Scientist: The target is a DUF3168 domain-containing protein from Betaproteobacteria: MADPLAWEMALTRAEFLRLLPVAVGDAPFRIDGDGIVSNGGPPPWRIRLEDRPPRAFGPVGIPVLAVTLEVDADGAARDAFIARFLLGYQRAGG

The starting nanobody, numbered sequentially, is: QVQLQESGGGLVQAGGSLRLSCAASGSIDNIHSMGWYRQAPGKQREFVAISLSESKYYAGSVKGRFTISRDNAKNTVYLQMNSLEPEDTAVYYCNVIAGVFSYWGQGTQVTVSA

A model of the two together, with the target as the first chain:
């Protein structure tokens, strides 16, 4: 139904998962390999993660994680979920 | 959300110079790094230069010829490219990491004629 969203994030898989509960509003979910699936709604959602090689510059490395999000909702409900999700990760880089 | 606007690409003869710019706008909090990558036809995207905190790093093939700089007040990164060679021909991409999100520009073509 709705188009998936994708980001490249500069954090490890472990860090992504640590922040996820707040980012999805403490909604329950389960982890199945590279996939993460909400336990229902509202709204139902699914995330897929792909670890990519980090970017290395001398002694410094930057992790690279590809994140795909599908939200089974339209309109205001979809927009509200995405805004909360992004806020949960936009503040994390500090 | 962050929007990137690249400029400064074009056609130049070998030995010439170009200056690329990339301005970041939008919800810009906590910029971690700003940098440049390039992709020549038939090749993988490769690292060119990055400004990370107060450090600058360059790919070996451009070191001494290219200089990266930032204007933090304008959230803009520059790439001064001197002594250009035909092998520098590529689409140049700006990359900005703000918070944990990585953003890419659409690219600007640089063509260096022999």
């Amino acid at each position: 139904m709705a188009d998936p969203l994708a980001w490249e994030m500069a954090l490890t898989r472990a860090e992504f998962l640590r922040l996820l509960p707040v980012a999805v509003g403490d909604a329950p979910f389960r982890i199945d390999g590279d996939g993460i699936v909400s336990n229902g709604g509202p709204p139902p959602w699914r995330i897929r993660l792909e670890d990519r090689p980090p970017r290395a510059f001398g002694p410094v490395g930057i992790p690279v994680l590809a994140v795909t999000l599908e939200v089974d909702a339209d309109g205001a409900a979809r927009d509200a979920f995405i805004a909360r999700f992004l806020l949960g990760y936009q503040r994390a880089g500090g | 959300q962050v929007q990137l606007q690249e400029s400064g690409g074009g056609l130049v003869q070998a030995g010439g110079s170009l200056r690329l710019s990339c301005a970041a706008s939008g919800s810009i909090d906590n910029i971690h790094s700003m940098g440049w990558y390039r992709q020549a036809p038939g090749k993988q995207r490769e690292f060119v230069a990055i400004s990370l905190s107060e450090s600058k790093y360059y790919a070996g093939s451009v070191k001494g010829r290219f200089t990266i700089s930032r204007d933090n007040a304008k959230n803009t990164v520059y790439l001064q490219m001197n002594s250009l060679e035909p092998e520098d021909t590529a689409v140049y991409y700006c990359n900005v990491i703000a918070g944990v999100f990585s953003y890419w520009g659409q690219g600007t073509q640089v063509t260096v004629s022999a």

All structures and binding effects here are computed, not measured.

The first round mutates binder Gly99 to Arg in CDR3, where glycine grazes target Gln90 and Gly93. What happens?

Colleague: The ranking is essentially unchanged, so Gly99 stays. Arginine packs against both and hydrogen-bonds to Gln90's backbone, without evident benefit.

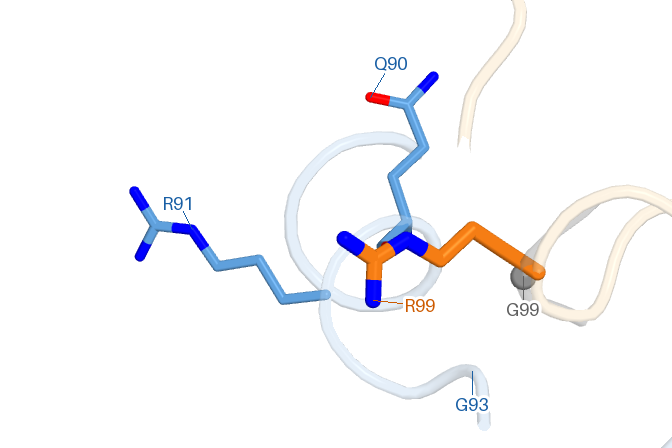
Gly99 to Arg near target Gln90, Arg91 and Gly93, with the old side chain gray, the new orange and the target blue. Each close-up shows one of several predicted models, with close polar atoms joined by dashes; a bond that most other predictions lack is treated as absent in the text.

Scientist: What about Phe101 to Trp with Ser102 to Asn? In CDR3, Phe101 nestles against target Trp7, Met9, Leu86, Tyr89 and Gln90, while Ser102 hydrogen-bonds to Glu8.

Colleague: The pair scores far below the start, with no reliable placement on the target. Tryptophan may be too bulky, but either mutation could be responsible.

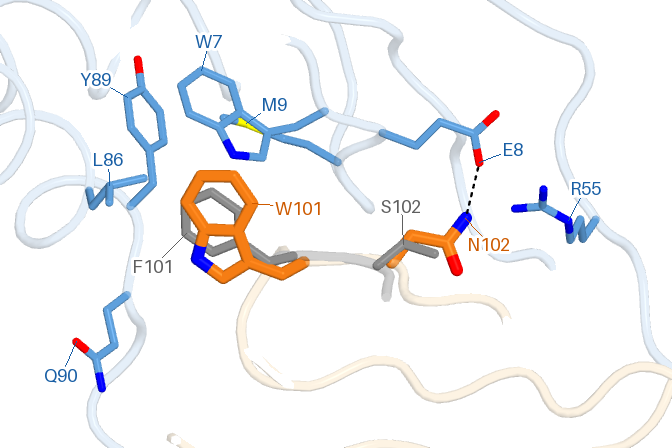
Phe101 to Trp and Ser102 to Asn near target Trp7, Glu8, Met9 and Tyr89.

Scientist: And Ser33 to Lys in CDR1? Serine only brushes target Ile62.

Colleague: It underperforms in silico. Lysine packs against Ile62, but binder Asn95 loses its hydrogen bond to target Arg55. A long, charged chain may disturb its neighbors.

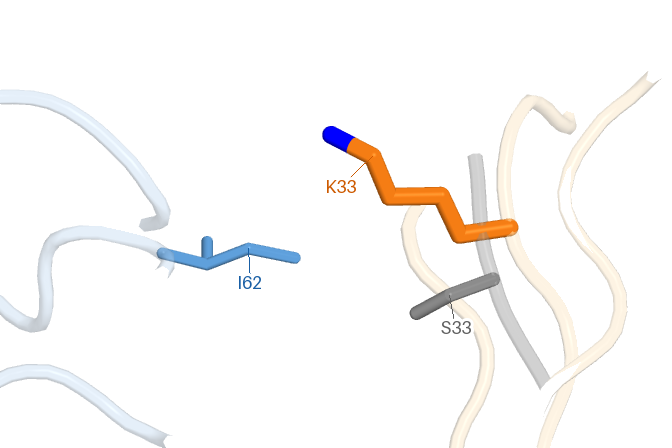
Ser33 to Lys beside target Ile62.

Scientist: What of Asn95 to Tyr in CDR3, replacing that partner of Arg55?

Colleague: The modelled interface improves, making this the best design so far. Tyrosine preserves the hydrogen bond and adds packing against target Arg55 and Phe57. Its ring probably supplies surface that asparagine lacks.

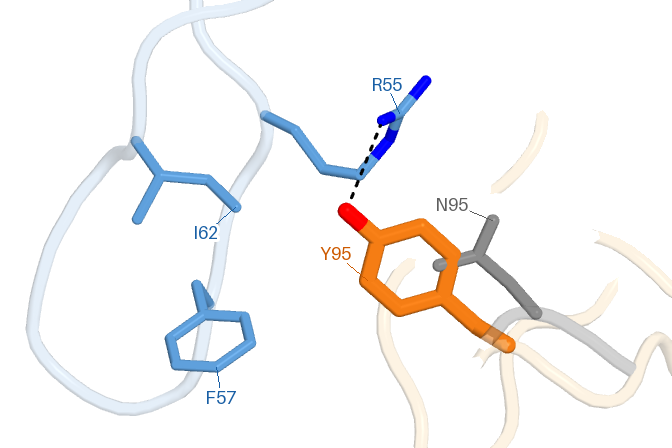
Asn95 to Tyr among target Arg55, Phe57 and Ile62.

Scientist: With Tyr95 in place, binder Ser33 rests against target Phe57. How does Ser33 to Lys fare here?

Colleague: It ranks lower. Lysine contacts Phe57, but binder Phe47 and Ile97 lose that ring, suggesting crowding.

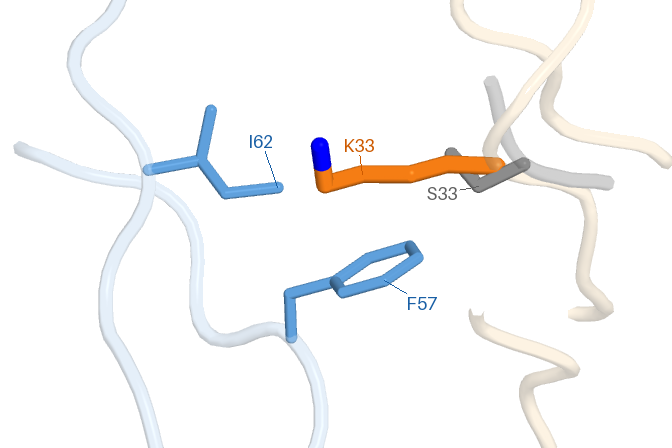
Ser33 to Lys near target Phe57 and Ile62.

Scientist: Next is Asn30 to His in CDR1. Asparagine hydrogen-bonds to the backbone of target Gln90.

Colleague: That brings a predicted loss. Histidine drops the bond and only skims target Gly93 and Gly94. Its ring probably cannot match the amide's geometry.

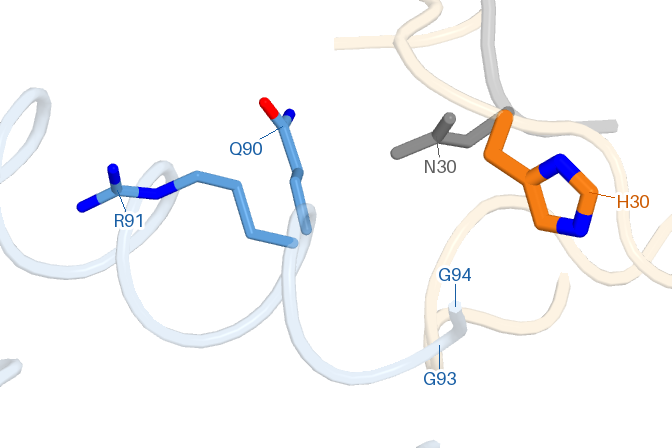
Asn30 to His near target Gln90, Arg91, Gly93 and Gly94.

Scientist: Suppose we combine His32 to Asn in CDR1, Leu52 to Arg in CDR2 and Phe101 to Asp? His32 and Leu52 graze target Phe57, and Phe101 occupies the patch around Trp7 and Tyr89.

Colleague: The modelled interface deteriorates sharply, and the binder shifts. Asn32 bonds to target Gly93 and Arg52 forms a salt bridge with Glu15, but Asp101 finds no lasting partner. The new polar contacts apparently cannot replace the hydrophobic packing.

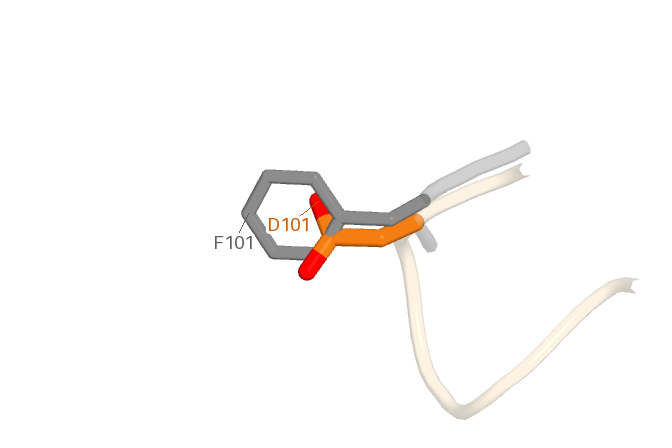
Phe101 to Asp, with the old binder overlaid on the new pose and no target residue close enough to draw.

Scientist: And Phe101 to Asp alone, at that same patch?

Colleague: It scores far below the best design so far, with no dependable pose. This mutation suffices for a large predicted loss, probably because burying a carboxylate among nonpolar groups is costly.

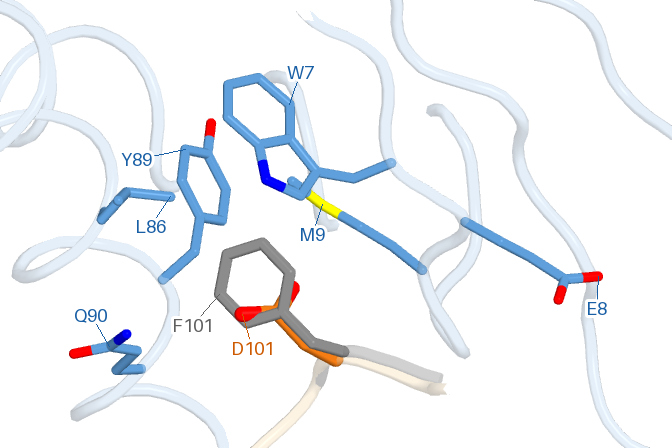
Phe101 to Asp overlaid on the earlier pose, near target Trp7, Met9, Leu86 and Tyr89.

Scientist: How about Leu52 to Ile, where leucine makes glancing contact with target Phe57?

Colleague: The variant ranks lower. Isoleucine touches Phe57 just as lightly, while binder Ser33 and Ile97 lose it. Why such a similar residue does this is unclear.

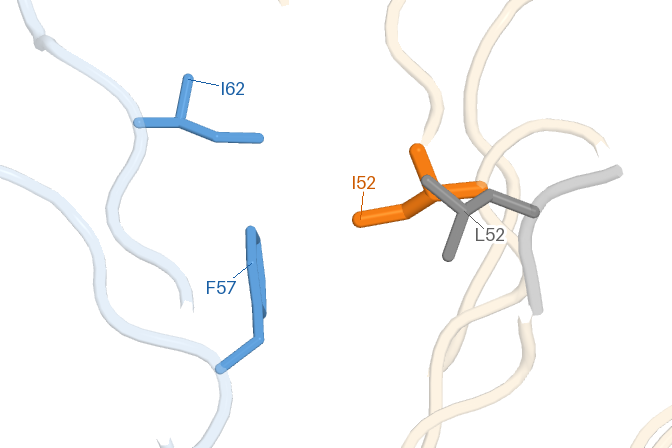
Leu52 to Ile near target Phe57 and Ile62.

Scientist: What does Ser33 to Phe do, given serine's contact with target Phe57?

Colleague: It causes a large predicted loss. The new ring reaches target Phe57 and Ile62, but binder Ile97 loses Phe57 and binder Tyr57 loses target Gly58. Bulk here seems to displace other contacts.

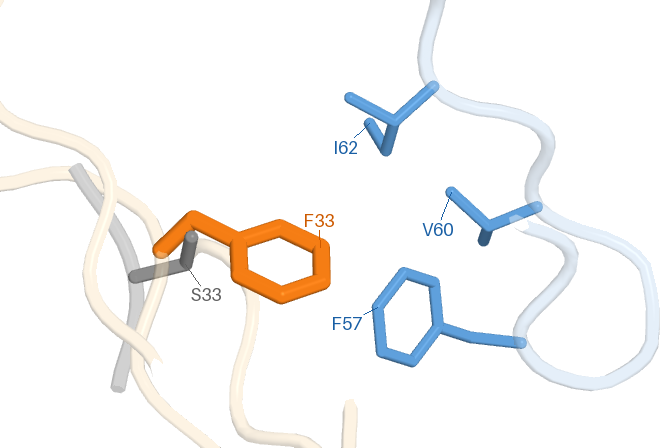
Ser33 to Phe among target Phe57, Val60 and Ile62.

Scientist: Now consider Ile97 to Val with Phe101 to Gly, both in CDR3. Ile97 lies against target Phe57, and Phe101 against the Trp7 patch.

Colleague: Together they underperform badly in silico, and the pose moves. Valine contacts Phe57 and Ile62, but glycine merely brushes target Glu8. Emptying the hydrophobic patch is the likelier cause, though it isn't isolated.

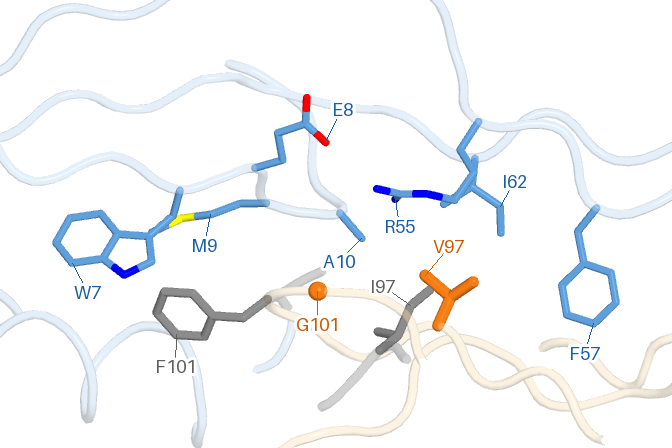
Phe101 to Gly and Ile97 to Val near target Trp7, Glu8, Met9 and Phe57.

Scientist: And Ile97 to Arg with Ser102 to Gly? Ile97 contacts target Phe57, while Ser102 packs against Glu8 and pairs with its backbone.

Colleague: This ranks far lower. Arginine touches target Ala10 instead of Phe57, and glycine keeps the backbone bond but loses the packing. Either loss could matter.

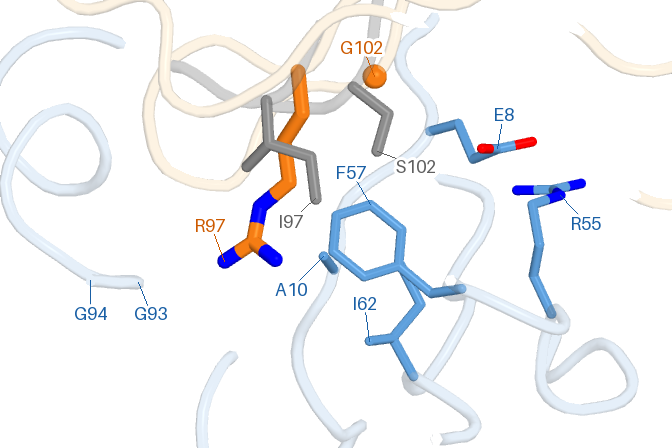
Ile97 to Arg and Ser102 to Gly near target Glu8, Ala10 and Phe57.

Scientist: What if Ser33 to Lys accompanies Tyr95 to Ser? Both original residues touch target Phe57, and Tyr95 also holds Arg55.

Colleague: The predicted loss is large. Lysine contacts target Ile62, and Ser95 has no stable contact. Lys33 alone costs less, which supports the value of Tyr95.

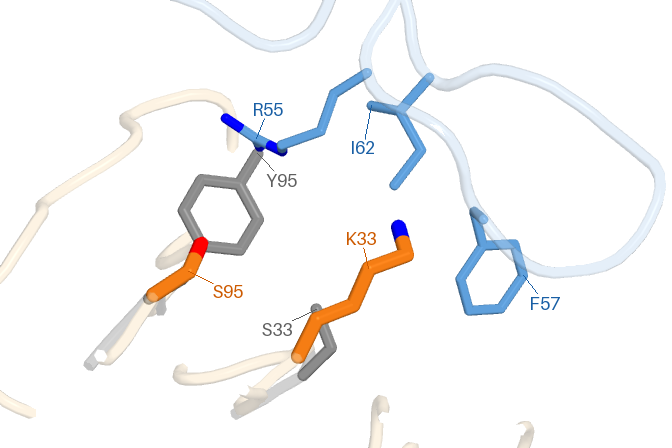
Tyr95 to Ser and Ser33 to Lys near target Arg55, Phe57 and Ile62.

Scientist: Then comes Ile50 to Val in CDR2 with Phe101 to Val. Ile50 meets target Phe57, and Phe101 covers Trp7, Met9, Leu86, Tyr89 and Gln90.

Colleague: The pair outperforms in silico and becomes the best design so far. Val50 retains Phe57, and Val101 keeps the patch apart from Leu86. Binder Gly99 and Tyr103 gain hydrogen bonds to Gln90. A compact hydrophobic residue may let CDR3 settle better, although the credit cannot be divided.

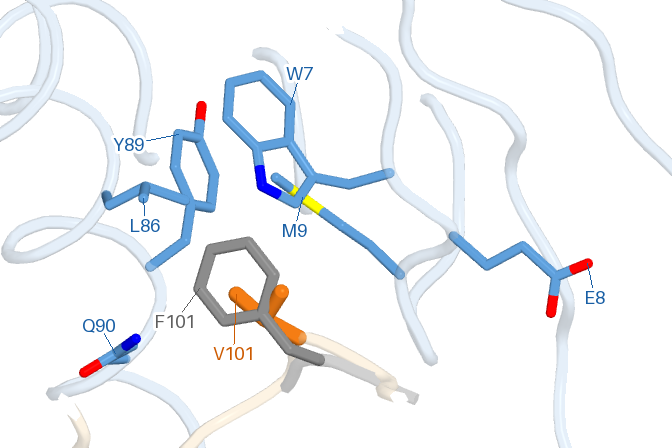
Phe101 to Val among target Trp7, Met9, Leu86, Tyr89 and Gln90.

Scientist: From that design, what about Asp29 to Arg with Ser33 to Trp? In CDR1, Asp29 salt-bridges target Arg91 and bonds to Gln90 through its backbone. Ser33 touches target Phe57.

Colleague: The modelled interface deteriorates. Arg29 keeps the backbone bond and reaches target Leu87, but forfeits the salt bridge. Trp33 contacts Phe57, which binder Tyr95 and Ile97 lose. Crowding or charge repulsion could each contribute.

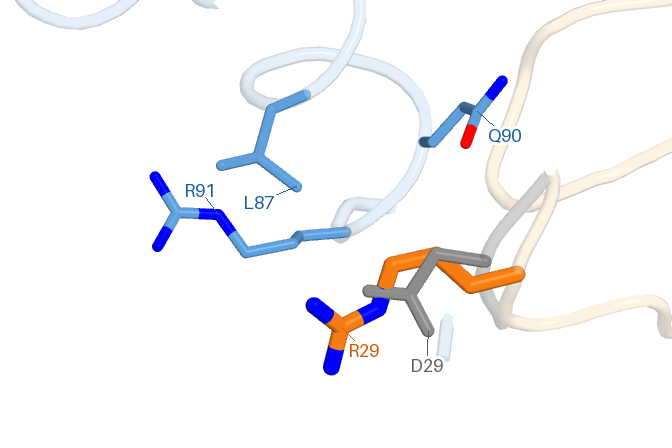
Asp29 to Arg near target Leu87, Gln90 and Arg91.

Scientist: And Asp29 to Ile, Glu54 to Arg and Val100 to Tyr? Asp29 holds target Gln90 and Arg91, while Glu54 in CDR2 has no persistent contact. Val100 in CDR3 packs against target Leu11, Tyr89 and Ala92, with backbone bonds to Ala10 and Tyr89.

Colleague: That gives a predicted gain, and all are kept. Ile29 preserves the backbone bond and trades the salt bridge for packing on Leu87, Gln90 and Arg91. Tyr100 keeps its backbone bonds and packs against target Leu11, Leu19, Ala92 and Gly93. Arg54 remains unengaged. Broader nonpolar coverage plausibly helps, but no mutation is tested alone.

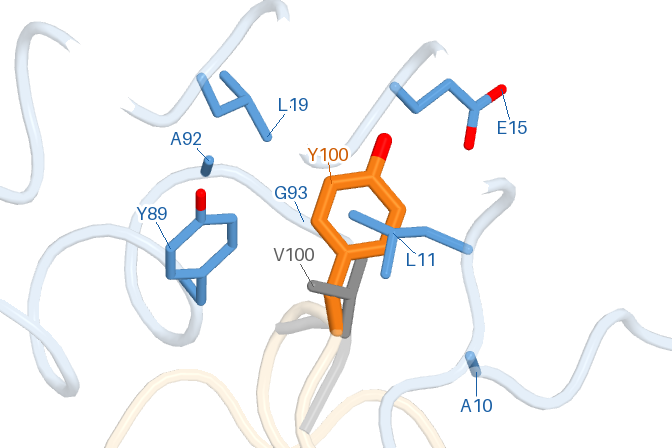
Val100 to Tyr among target Ala10, Leu11, Leu19, Tyr89 and Ala92.

Scientist: Which design leads overall?

Colleague: That one, carrying Ile29, Val50, Arg54, Tyr95, Tyr100 and Val101. It ranks far above the start, with a confidently predicted interface.

Its sequence is: QVQLQESGGGLVQAGGSLRLSCAASGSIINIHSMGWYRQAPGKQREFVAVSLSRSKYYAGSVKGRFTISRDNAKNTVYLQMNSLEPEDTAVYYCYVIAGYVSYWGQGTQVTVSA

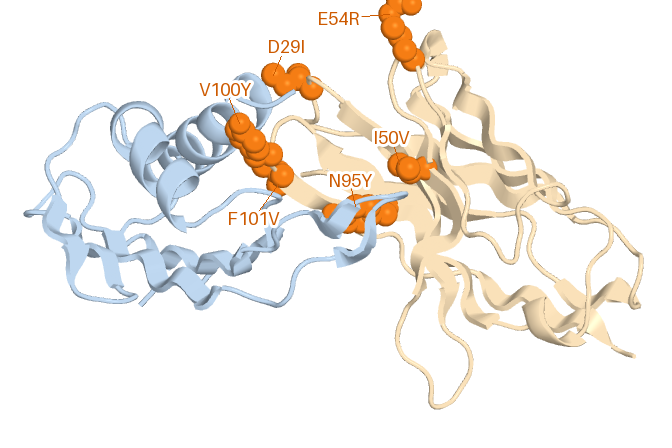
The final complex, with the target pale blue, the binder pale orange and side chains differing from the start as orange spheres.

Scientist: What does this target want from a binder?

Colleague: The predictions favor a hydrophobic residue at binder position 101, against target Trp7, Leu86, Tyr89 and Gln90. Valine or phenylalanine serves, and the flanking positions 100 and 102 pair with the target's backbone. They favor Tyr95 across target Arg55 and Phe57, with nonpolar Phe47, Val50, Leu52 and Ile97 around that ring and a small residue at 33. Near target Gln90, they favor Asn30's hydrogen bonding and, less certainly, nonpolar bulk at 29, along with tyrosine at 100 reaching Leu19.

They disfavor aspartate at 101, long or bulky side chains at 33, and probably glycine at 101 or arginine at 97. An added contact counts for little when its neighbors lose theirs.